The target is an ATP-binding protein from Actinomycetes, possibly a single domain of it.

Target sequence: MSAHPTPVLILLCGLPGSGKTTLAKRLAREIPAVRLCPDEWMDDLGIDLFDEGARERLERRFWGHAQELLGLGQTVVLEFGFWGRAERDEKRTAARGLGVGVELWYLAVPVEELARRLEARGRGPGTVPVGRELLEEYVKVFQAPDEEELTLFDTPRRSDLSEGE

Starting minibinder sequence: SELEELLEEIRRRLGRYAEYFISFVEKYKIKDDEDVRKAFRELIEYLRERGEAHITEYFVALFLYFFKRFYKILKKE

Structure prediction before any mutation:
């Protein structure tokens, strides 16, 4: 068996309702990749999804683990949200320093479609309702990637996988 | 008290951000829903300027929830 392709750090970026989890699971199966999803692990471990301290500690541990996996040749998908430009810059710079590929998969879904999906889903994570008002605040704080930023990442090698939903 | 219980919940759930939140609410007098959203956005700006922001779906929902609960308790007083 010949060597696998160079490992890639994949950052999934998008607002709630954008389809990140479905895509992440597909990437894990098809590339293959290891998913590091704080929500999933917190739920599995019985940790309150709204425990910000625990989330931050888990994400820090995941980031260390991701770098170990990448060093062993394993592609990794991070499902940390990546709403902030600074967070995306940090991970991109680190991946470049490791000599691995880095891709940003931005799931751009129109706000009206997000509103429909979230309304159909009912209450948001935990006990906090997700209505139009909360979505508006999400949009205001979300630092959406622009075309200039997207050019700083490697072109996704398997962009065909986003088309399957 | 209701306030003491809220402060305990804030410290438990916001982790290291609890002190930023509490300090900000003590400084920023919230009087209505518009003040709550404005206060939240000012806190976000403050955290980003310090390189401290960890903005997620849960972060936003939780902070707005706590701001609104503080307003509700203070309005009763």
């Amino acid at each position: 068996m010949s060597a696998h392709p160079t490992p890639v750090l994949i950052l999934l970026c998008g607002l709630p309702g954008s389809g990140k989890t479905t895509l992440a699971k597909r990437l894990a199966r098809e590339i293959p990749a290891v998913r590091l999803c704080p929500d999933e692990w917190m739920d599995d471990l019985g940790i309150d999804l709204f425990d910000e301290g625990a989330r931050e500690r888990l994400e820090r541990r995941f980031w260390g683990h991701a770098q170990e996996l990448l060093g062993l040749g394993q592609t990794v998908v991070l499902e940390f949200g990546f709403w902030g430009r600074a967070e995306r810059d940090e991970k991109r710079t680190a991946a470049r320093g490791l000599g691995v590929g880095v891709e940003l998969w931005y799931l751009a879904v129109p706000v009206e479609e997000l509103a429909r999906r979230l309304e159909a889903r009912g209450r948001g994570p935990g006990t906090v309702p997700v209505g139009r008002e909360l979505l508006e605040e999400y949009v205001k704080v979300f630092q959406a990637p622009d075309e200039e930023e997207l050019t700083l990442f490697d072109t996704p090698r398997r962009s065909d996988l986003s088309e399957g939903e | 008290s209701e306030l003491e219980e809220l402060l305990e919940e804030i410290r438990r759930r916001l982790g290291r951000y609890a002190e930023y939140f509490i300090s900000f609410v003590e400084k920023y007098k919230i009087k209505d829903d518009e003040d709550v959203r404005k206060a939240f956005r000012e806190l976000i700006e403050y955290l980003r300027e310090r390189g401290e922001a960890h903005i997620t779906e849960y972060f936003v929902a939780l902070f707005l929830y706590f701001f609104k609960r503080f307003y509700k308790i203070l309005k009763k007083e």

All structures and outcomes described here are computed predictions, not measurements.

## Design 1: Tyr58→Gly

Binder Tyr58, in helix 4, hydrogen-bonds to target Asp39 and packs against Asp39, Leu49, Phe50 and Arg55. With glycine in its place, the modelled interface deteriorates relative to the starting design, which remains the baseline. Gly58 only grazes target Glu52. The loss of the ring's packing and hydrogen bond probably explains the result.

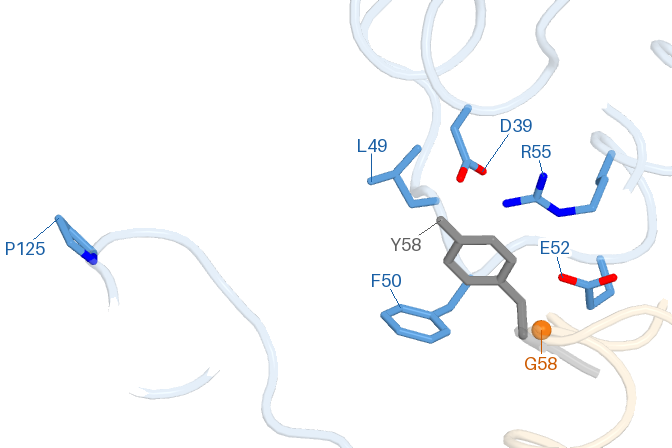
Tyr58→Gly near target Asp39, Leu49, Phe50 and Arg55, with the old side chain gray, the new one orange and target residues blue. Throughout, dashed lines are the polar contacts of just the one model drawn; the description keeps to bonds found in a majority of the models.

## Design 2: Leu64→Arg

Binder Leu64, in helix 4, rests against target Glu137. Arginine here is predicted to be harmful and is not kept. It forms a salt bridge with Glu137 but sits near the like-charged target Lys140, and the binder adopts a different pose. This position may suit nonpolar packing better than charge.

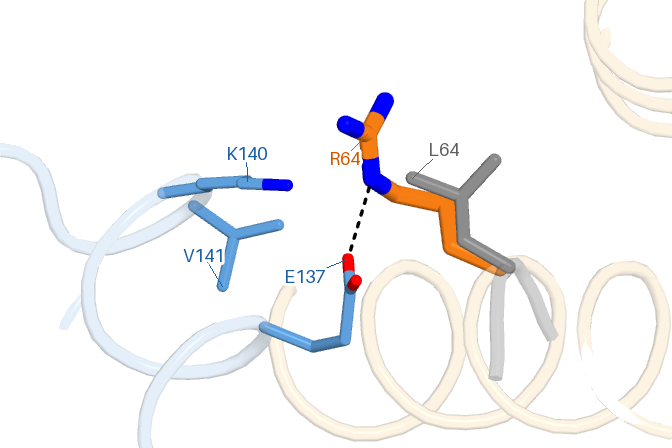
Leu64→Arg with target Glu137, Lys140 and Val141, the old binder overlaid on the new pose.

## Design 3: Arg13→Phe, Arg16→Met, Arg48→Val

Binder Arg13 (helix 1) and Arg16 (helix 2) form salt bridges with target Asp48 and Glu56, respectively. Binder Arg48 (helix 3) hydrogen-bonds to the target Val141 backbone and packs against Gln143. The modelled interface deteriorates, so the baseline stands. Phe13 gains packing on target Phe50 and a backbone hydrogen bond with Glu52, while Val48 still touches Gln143. Both salt bridges disappear, a plausible cost, though no mutation can be singled out.

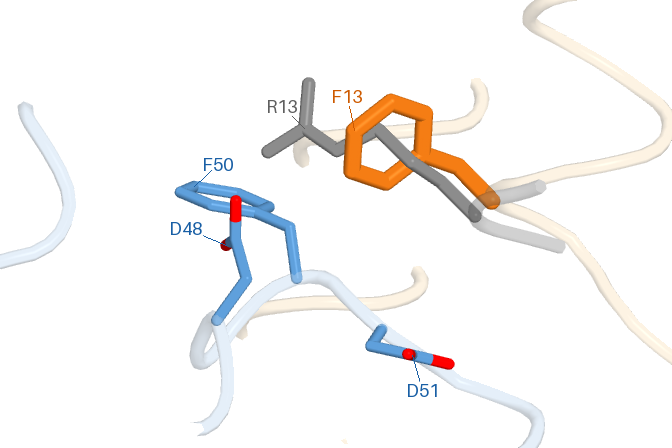
Arg13→Phe with target Asp48, Phe50 and Asp51.

## Design 4: His54→Arg

Binder His54, in the loop before helix 4, hydrogen-bonds to target Glu52 and Glu59 and packs against Arg55 and Glu59. Arginine is predicted to be tolerated, with no clear gain, and is not adopted. It forms salt bridges with both glutamates, but binder Ile55 loses its packing on target Trp83, which may offset them.

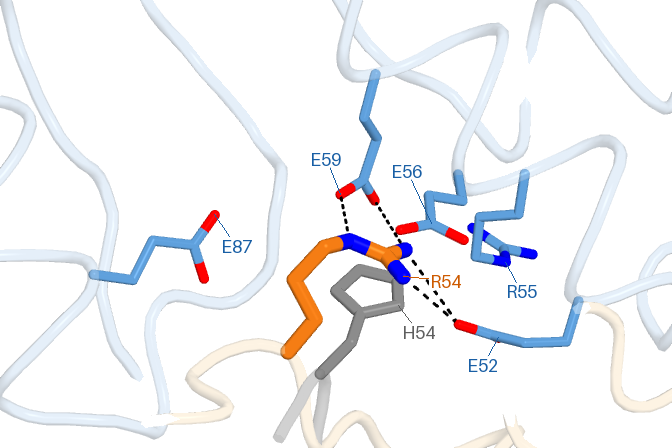
His54→Arg with target Glu52, Arg55, Glu56 and Glu59.

## Design 5: Arg13→Leu, Arg37→Gln, His54→Gln

Binder Arg13 pairs with target Asp48, and His54 with Glu52 and Glu59. Binder Arg37, in helix 3, forms salt bridges with target Glu133, Glu136 and Glu137. The combination is predicted to be damaging and is discarded. Leu13 packs against target Asp51, and both glutamines make only marginal contact. Neutral replacements probably complement this acidic surface less well.

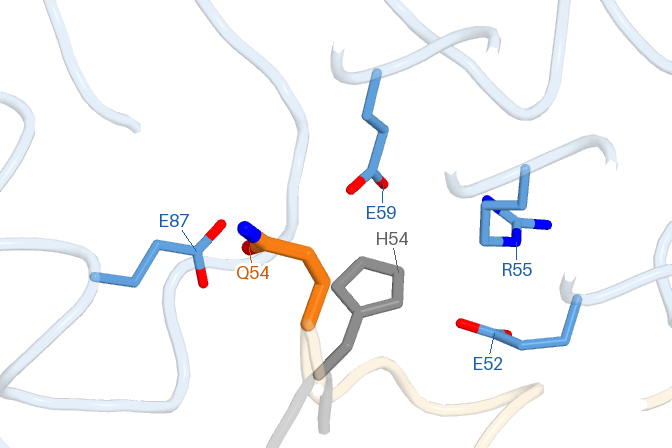
His54→Gln with target Glu52, Arg55, Glu59 and Glu87.

## Design 6: Arg37→Lys, His54→Arg, Glu57→Gly

Binder Arg37 and His54 engage the same target glutamates as before. Binder Glu57, in helix 4, packs against target Pro16, Trp83 and Tyr138, and its backbone hydrogen-bonds to Tyr138. The modelled interface deteriorates sharply, and the baseline stays. No reliable binding arrangement emerges. Since His54→Arg alone is tolerated, the other mutations or their combination are the likelier cause.

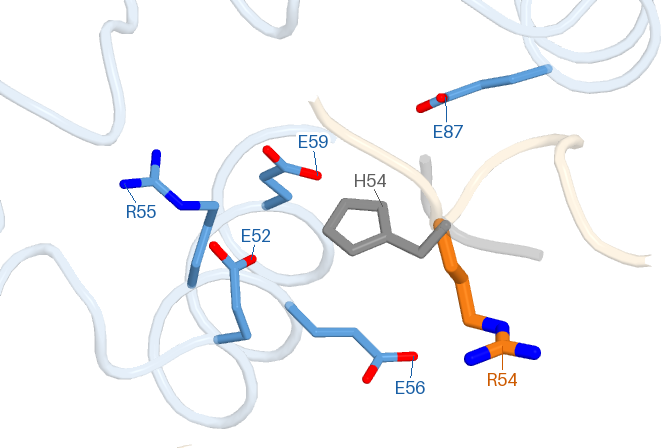
His54→Arg with target Glu52, Glu56 and Glu59.

## Design 7: Glu57→Phe

Here only binder Glu57, which lies against target Pro16, Trp83 and Tyr138, changes. Phenylalanine is predicted to be severely damaging and is rejected. The binder has no dependable pose, so new contacts cannot be assessed. With Design 6, this suggests that the site depends on glutamate's particular shape or charge.

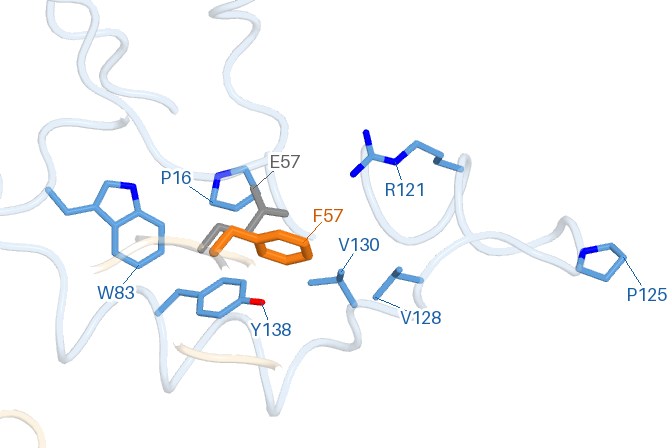
Glu57→Phe with target Pro16, Trp83, Arg121 and Tyr138.

## Design 8: Tyr17→Val, Glu57→Ala, Ala61→Arg

Binder Tyr17 (helix 2) packs against target Glu52, and Glu57 against Pro16, Trp83 and Tyr138. Binder Ala61 (helix 4) lightly brushes target Phe50, Leu134 and Tyr138. Together, the mutations are predicted to be very harmful and are dropped. Placement is again uncertain, as with every replacement of Glu57, although an arginine among largely nonpolar neighbors could also contribute.

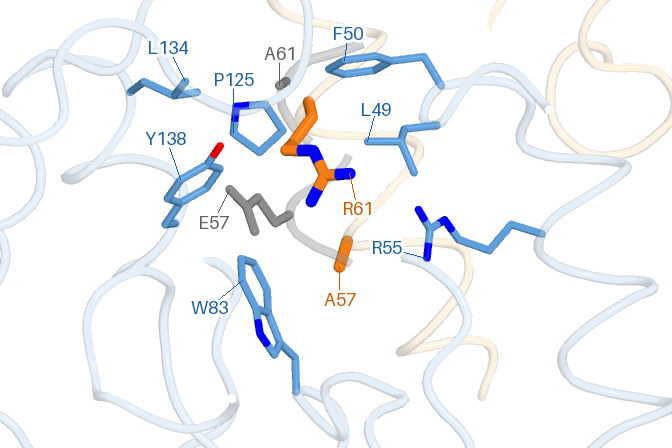
Glu57→Ala and Ala61→Arg overlaid on the earlier pose, with target Phe50, Trp83, Leu134 and Tyr138.

## Design 9: Leu64→Phe

Binder Leu64 packs only against target Glu137. With phenylalanine, the modelled interface improves, and this design becomes the baseline. The ring reaches target Glu133 and Leu134 as well as Glu137. It probably helps by covering more surface without the charge that arginine brings near target Lys140.

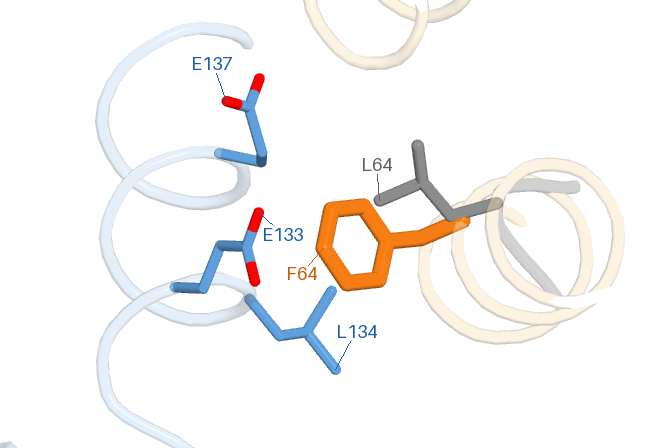
Leu64→Phe with target Glu133, Leu134 and Glu137.

## Design 10: His54→Arg

In the new baseline, binder His54 hydrogen-bonds to and packs against target Glu59. This time arginine is predicted to be harmful, so histidine stays. The salt bridges with target Glu52 and Glu59 form again, but binder Tyr17 loses a hydrogen bond to target Glu56, and binder Tyr58 loses contact with target Val128. The effect apparently depends on the surrounding design.

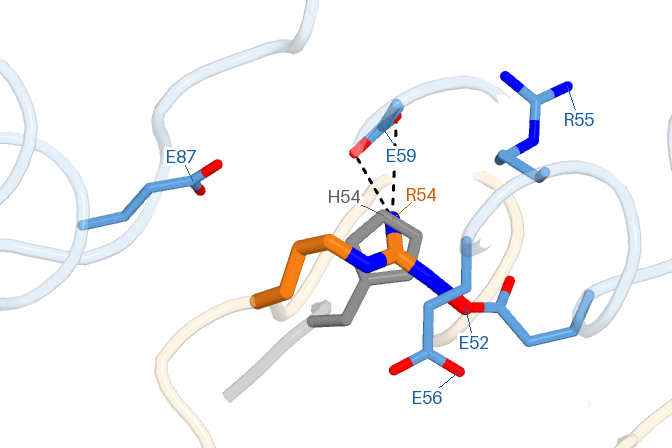
His54→Arg with target Glu52, Glu56, Glu59 and Glu87.

## Design 11: Lys68→Leu

Binder Lys68, in helix 4, forms a salt bridge with target Glu133. Leucine causes the modelled interface to deteriorate severely and is not retained. The binder cannot be placed with confidence. Leucine cannot pair with a carboxylate, so the bridge may help anchor this helix.

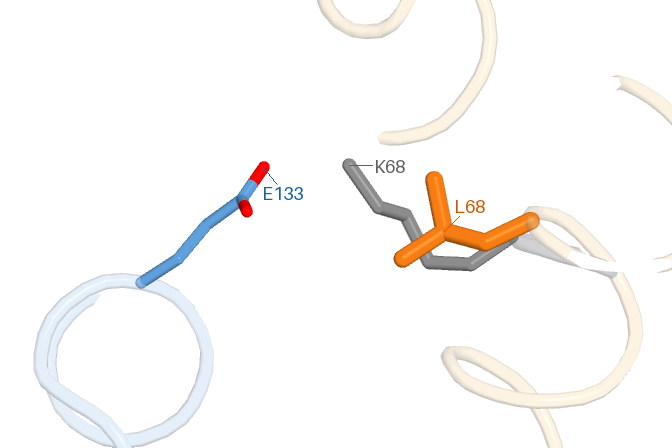
Lys68→Leu overlaid on the earlier pose, with target Glu133.

## Design 12: Arg13→Lys

Binder Arg13 forms a salt bridge with target Asp48 and packs against Phe50. The swap is predicted to be harmless but offers no advantage, leaving the baseline unchanged. Lysine gives up the packing and keeps the bridge, suggesting that positive charge is the more important feature.

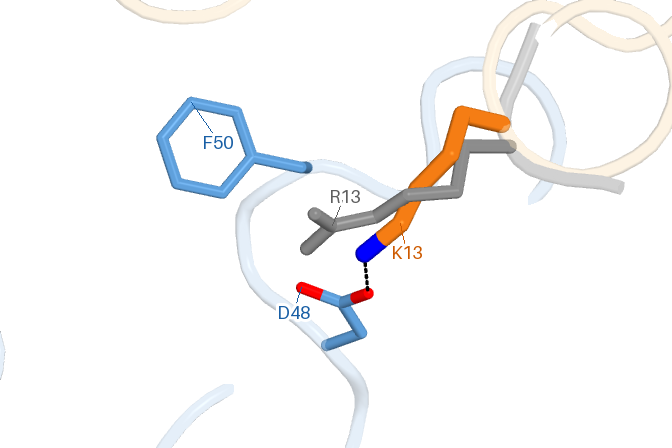
Arg13→Lys with target Asp48 and Phe50.

## Design 13: His54→Tyr, Ala61→Met, Lys68→Arg

Binder His54 contacts target Glu59, Lys68 pairs with Glu133, and Ala61 skims Phe50, Val128, Leu134 and Tyr138. The set is predicted to be damaging and is not carried forward. Tyr54 shifts to target Glu87, Glu90 and Lys91, while Met61 packs against Phe50, Val128 and Leu134. Arg68 makes no stable contact despite its charge. The lost Glu133 bridge may contribute, as in Design 11.

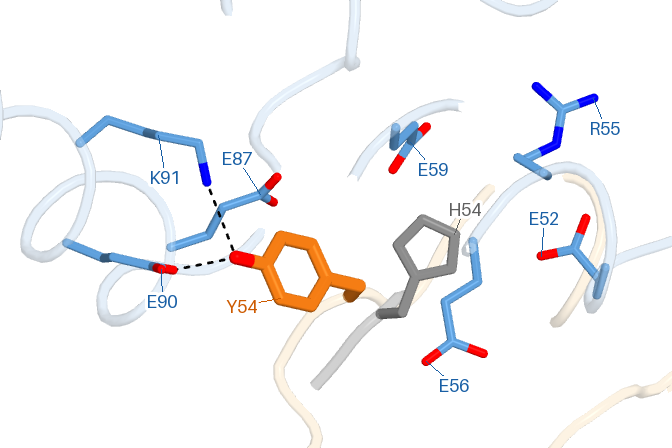
His54→Tyr with target Glu59, Glu87, Glu90 and Lys91.

## Design 14: Thr56→Asn

Binder Thr56, in the loop before helix 4, makes only faint contact with target Glu52, Arg55, Glu59, Phe80 and Trp83. Asparagine is predicted to be helpful and joins Phe64 in the baseline. Its amide hydrogen-bonds to target Glu52, and binder Ile55 regains packing on target Trp83. The loop may therefore sit better as a whole.

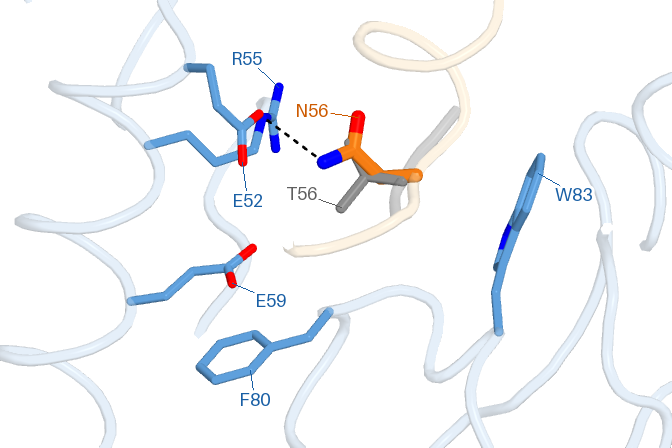
Thr56→Asn with target Glu52, Arg55, Glu59 and Trp83.

## Design 15: Arg37→Lys, Arg48→Ser, Ile55→Leu

Binder Arg37 pairs with target Glu133, Glu136 and Glu137, Arg48 contacts Val141 and Gln143, and the loop residue Ile55 packs against Trp83. The modelled interface improves, and all three mutations enter the baseline. Lys37 keeps the Glu133 bridge, Ser48 scarcely reaches Gln143, and Leu55 packs against both Trp83 and Gln143. Binder Phe40 regains contact with target Val141, while Asn56 loses its hydrogen bond. Better packing may outweigh the lost polar contacts, but the individual contributions are unresolved.

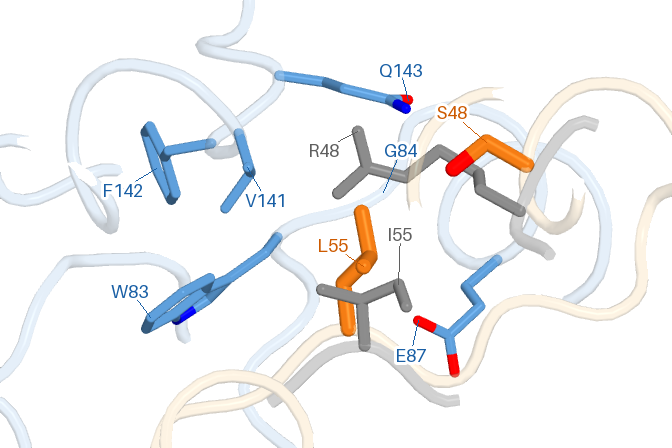
Ile55→Leu and Arg48→Ser with target Trp83, Val141 and Gln143.

## Design 16: Arg13→Tyr, Asp33→Leu, His54→Arg

Binder Arg13 contacts target Asp48, Phe50 and Glu52, and His54 contacts Glu52, Arg55 and Glu59. Binder Asp33, in helix 3, sits near the like-charged target Glu133. These mutations are predicted to be harmful together, and the baseline holds. Leu33 removes the charge conflict, but Tyr13 trades the Asp48 salt bridge for a hydrogen bond, and Arg54 pairs with Glu59 while leaving Glu52. Either of these last changes could be responsible.

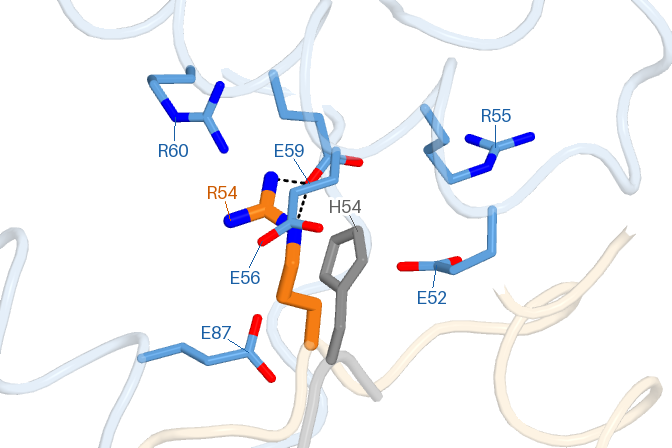
His54→Arg with target Glu52, Glu56, Glu59 and Glu87.

## Final design

Design 15 is the best overall, carrying Arg37→Lys, Arg48→Ser, Ile55→Leu, Thr56→Asn and Leu64→Phe. Its modelled interface is confidently placed and greatly improved over the start.

Final sequence: SELEELLEEIRRRLGRYAEYFISFVEKYKIKDDEDVKKAFRELIEYLSERGEAHLNEYFVALFFYFFKRFYKILKKE

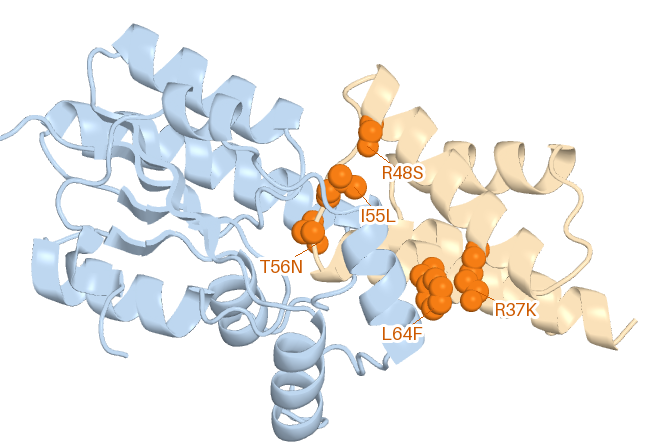
The final complex, with the target pale blue, the binder pale orange and side chains that differ from the start shown as orange spheres.

## What the predictions favor

The predictions favor an interface centered on binder helix 4. It has glutamate at 57, near target Arg121 and Tyr138, tyrosine at 58 against target Leu49 and Phe50, phenylalanine at 64 over target Leu134, and lysine at 68 paired with target Glu133.

Around this core, they favor positive side chains at binder positions 13 and 37, facing target Asp48 and Glu133. Binder Arg16 and Arg41 also form salt bridges, though neither is tested alone. The preferred loop has His54 and Asn56 near the target's glutamates and a nonpolar residue at 55 against target Trp83.

The predictions argue against replacing binder Glu57 or Lys68, stripping the ring from position 58, or placing arginine at 64. Extra salt bridges are not automatically an advantage, since arginine at 54 forms them without ever improving the modelled interface.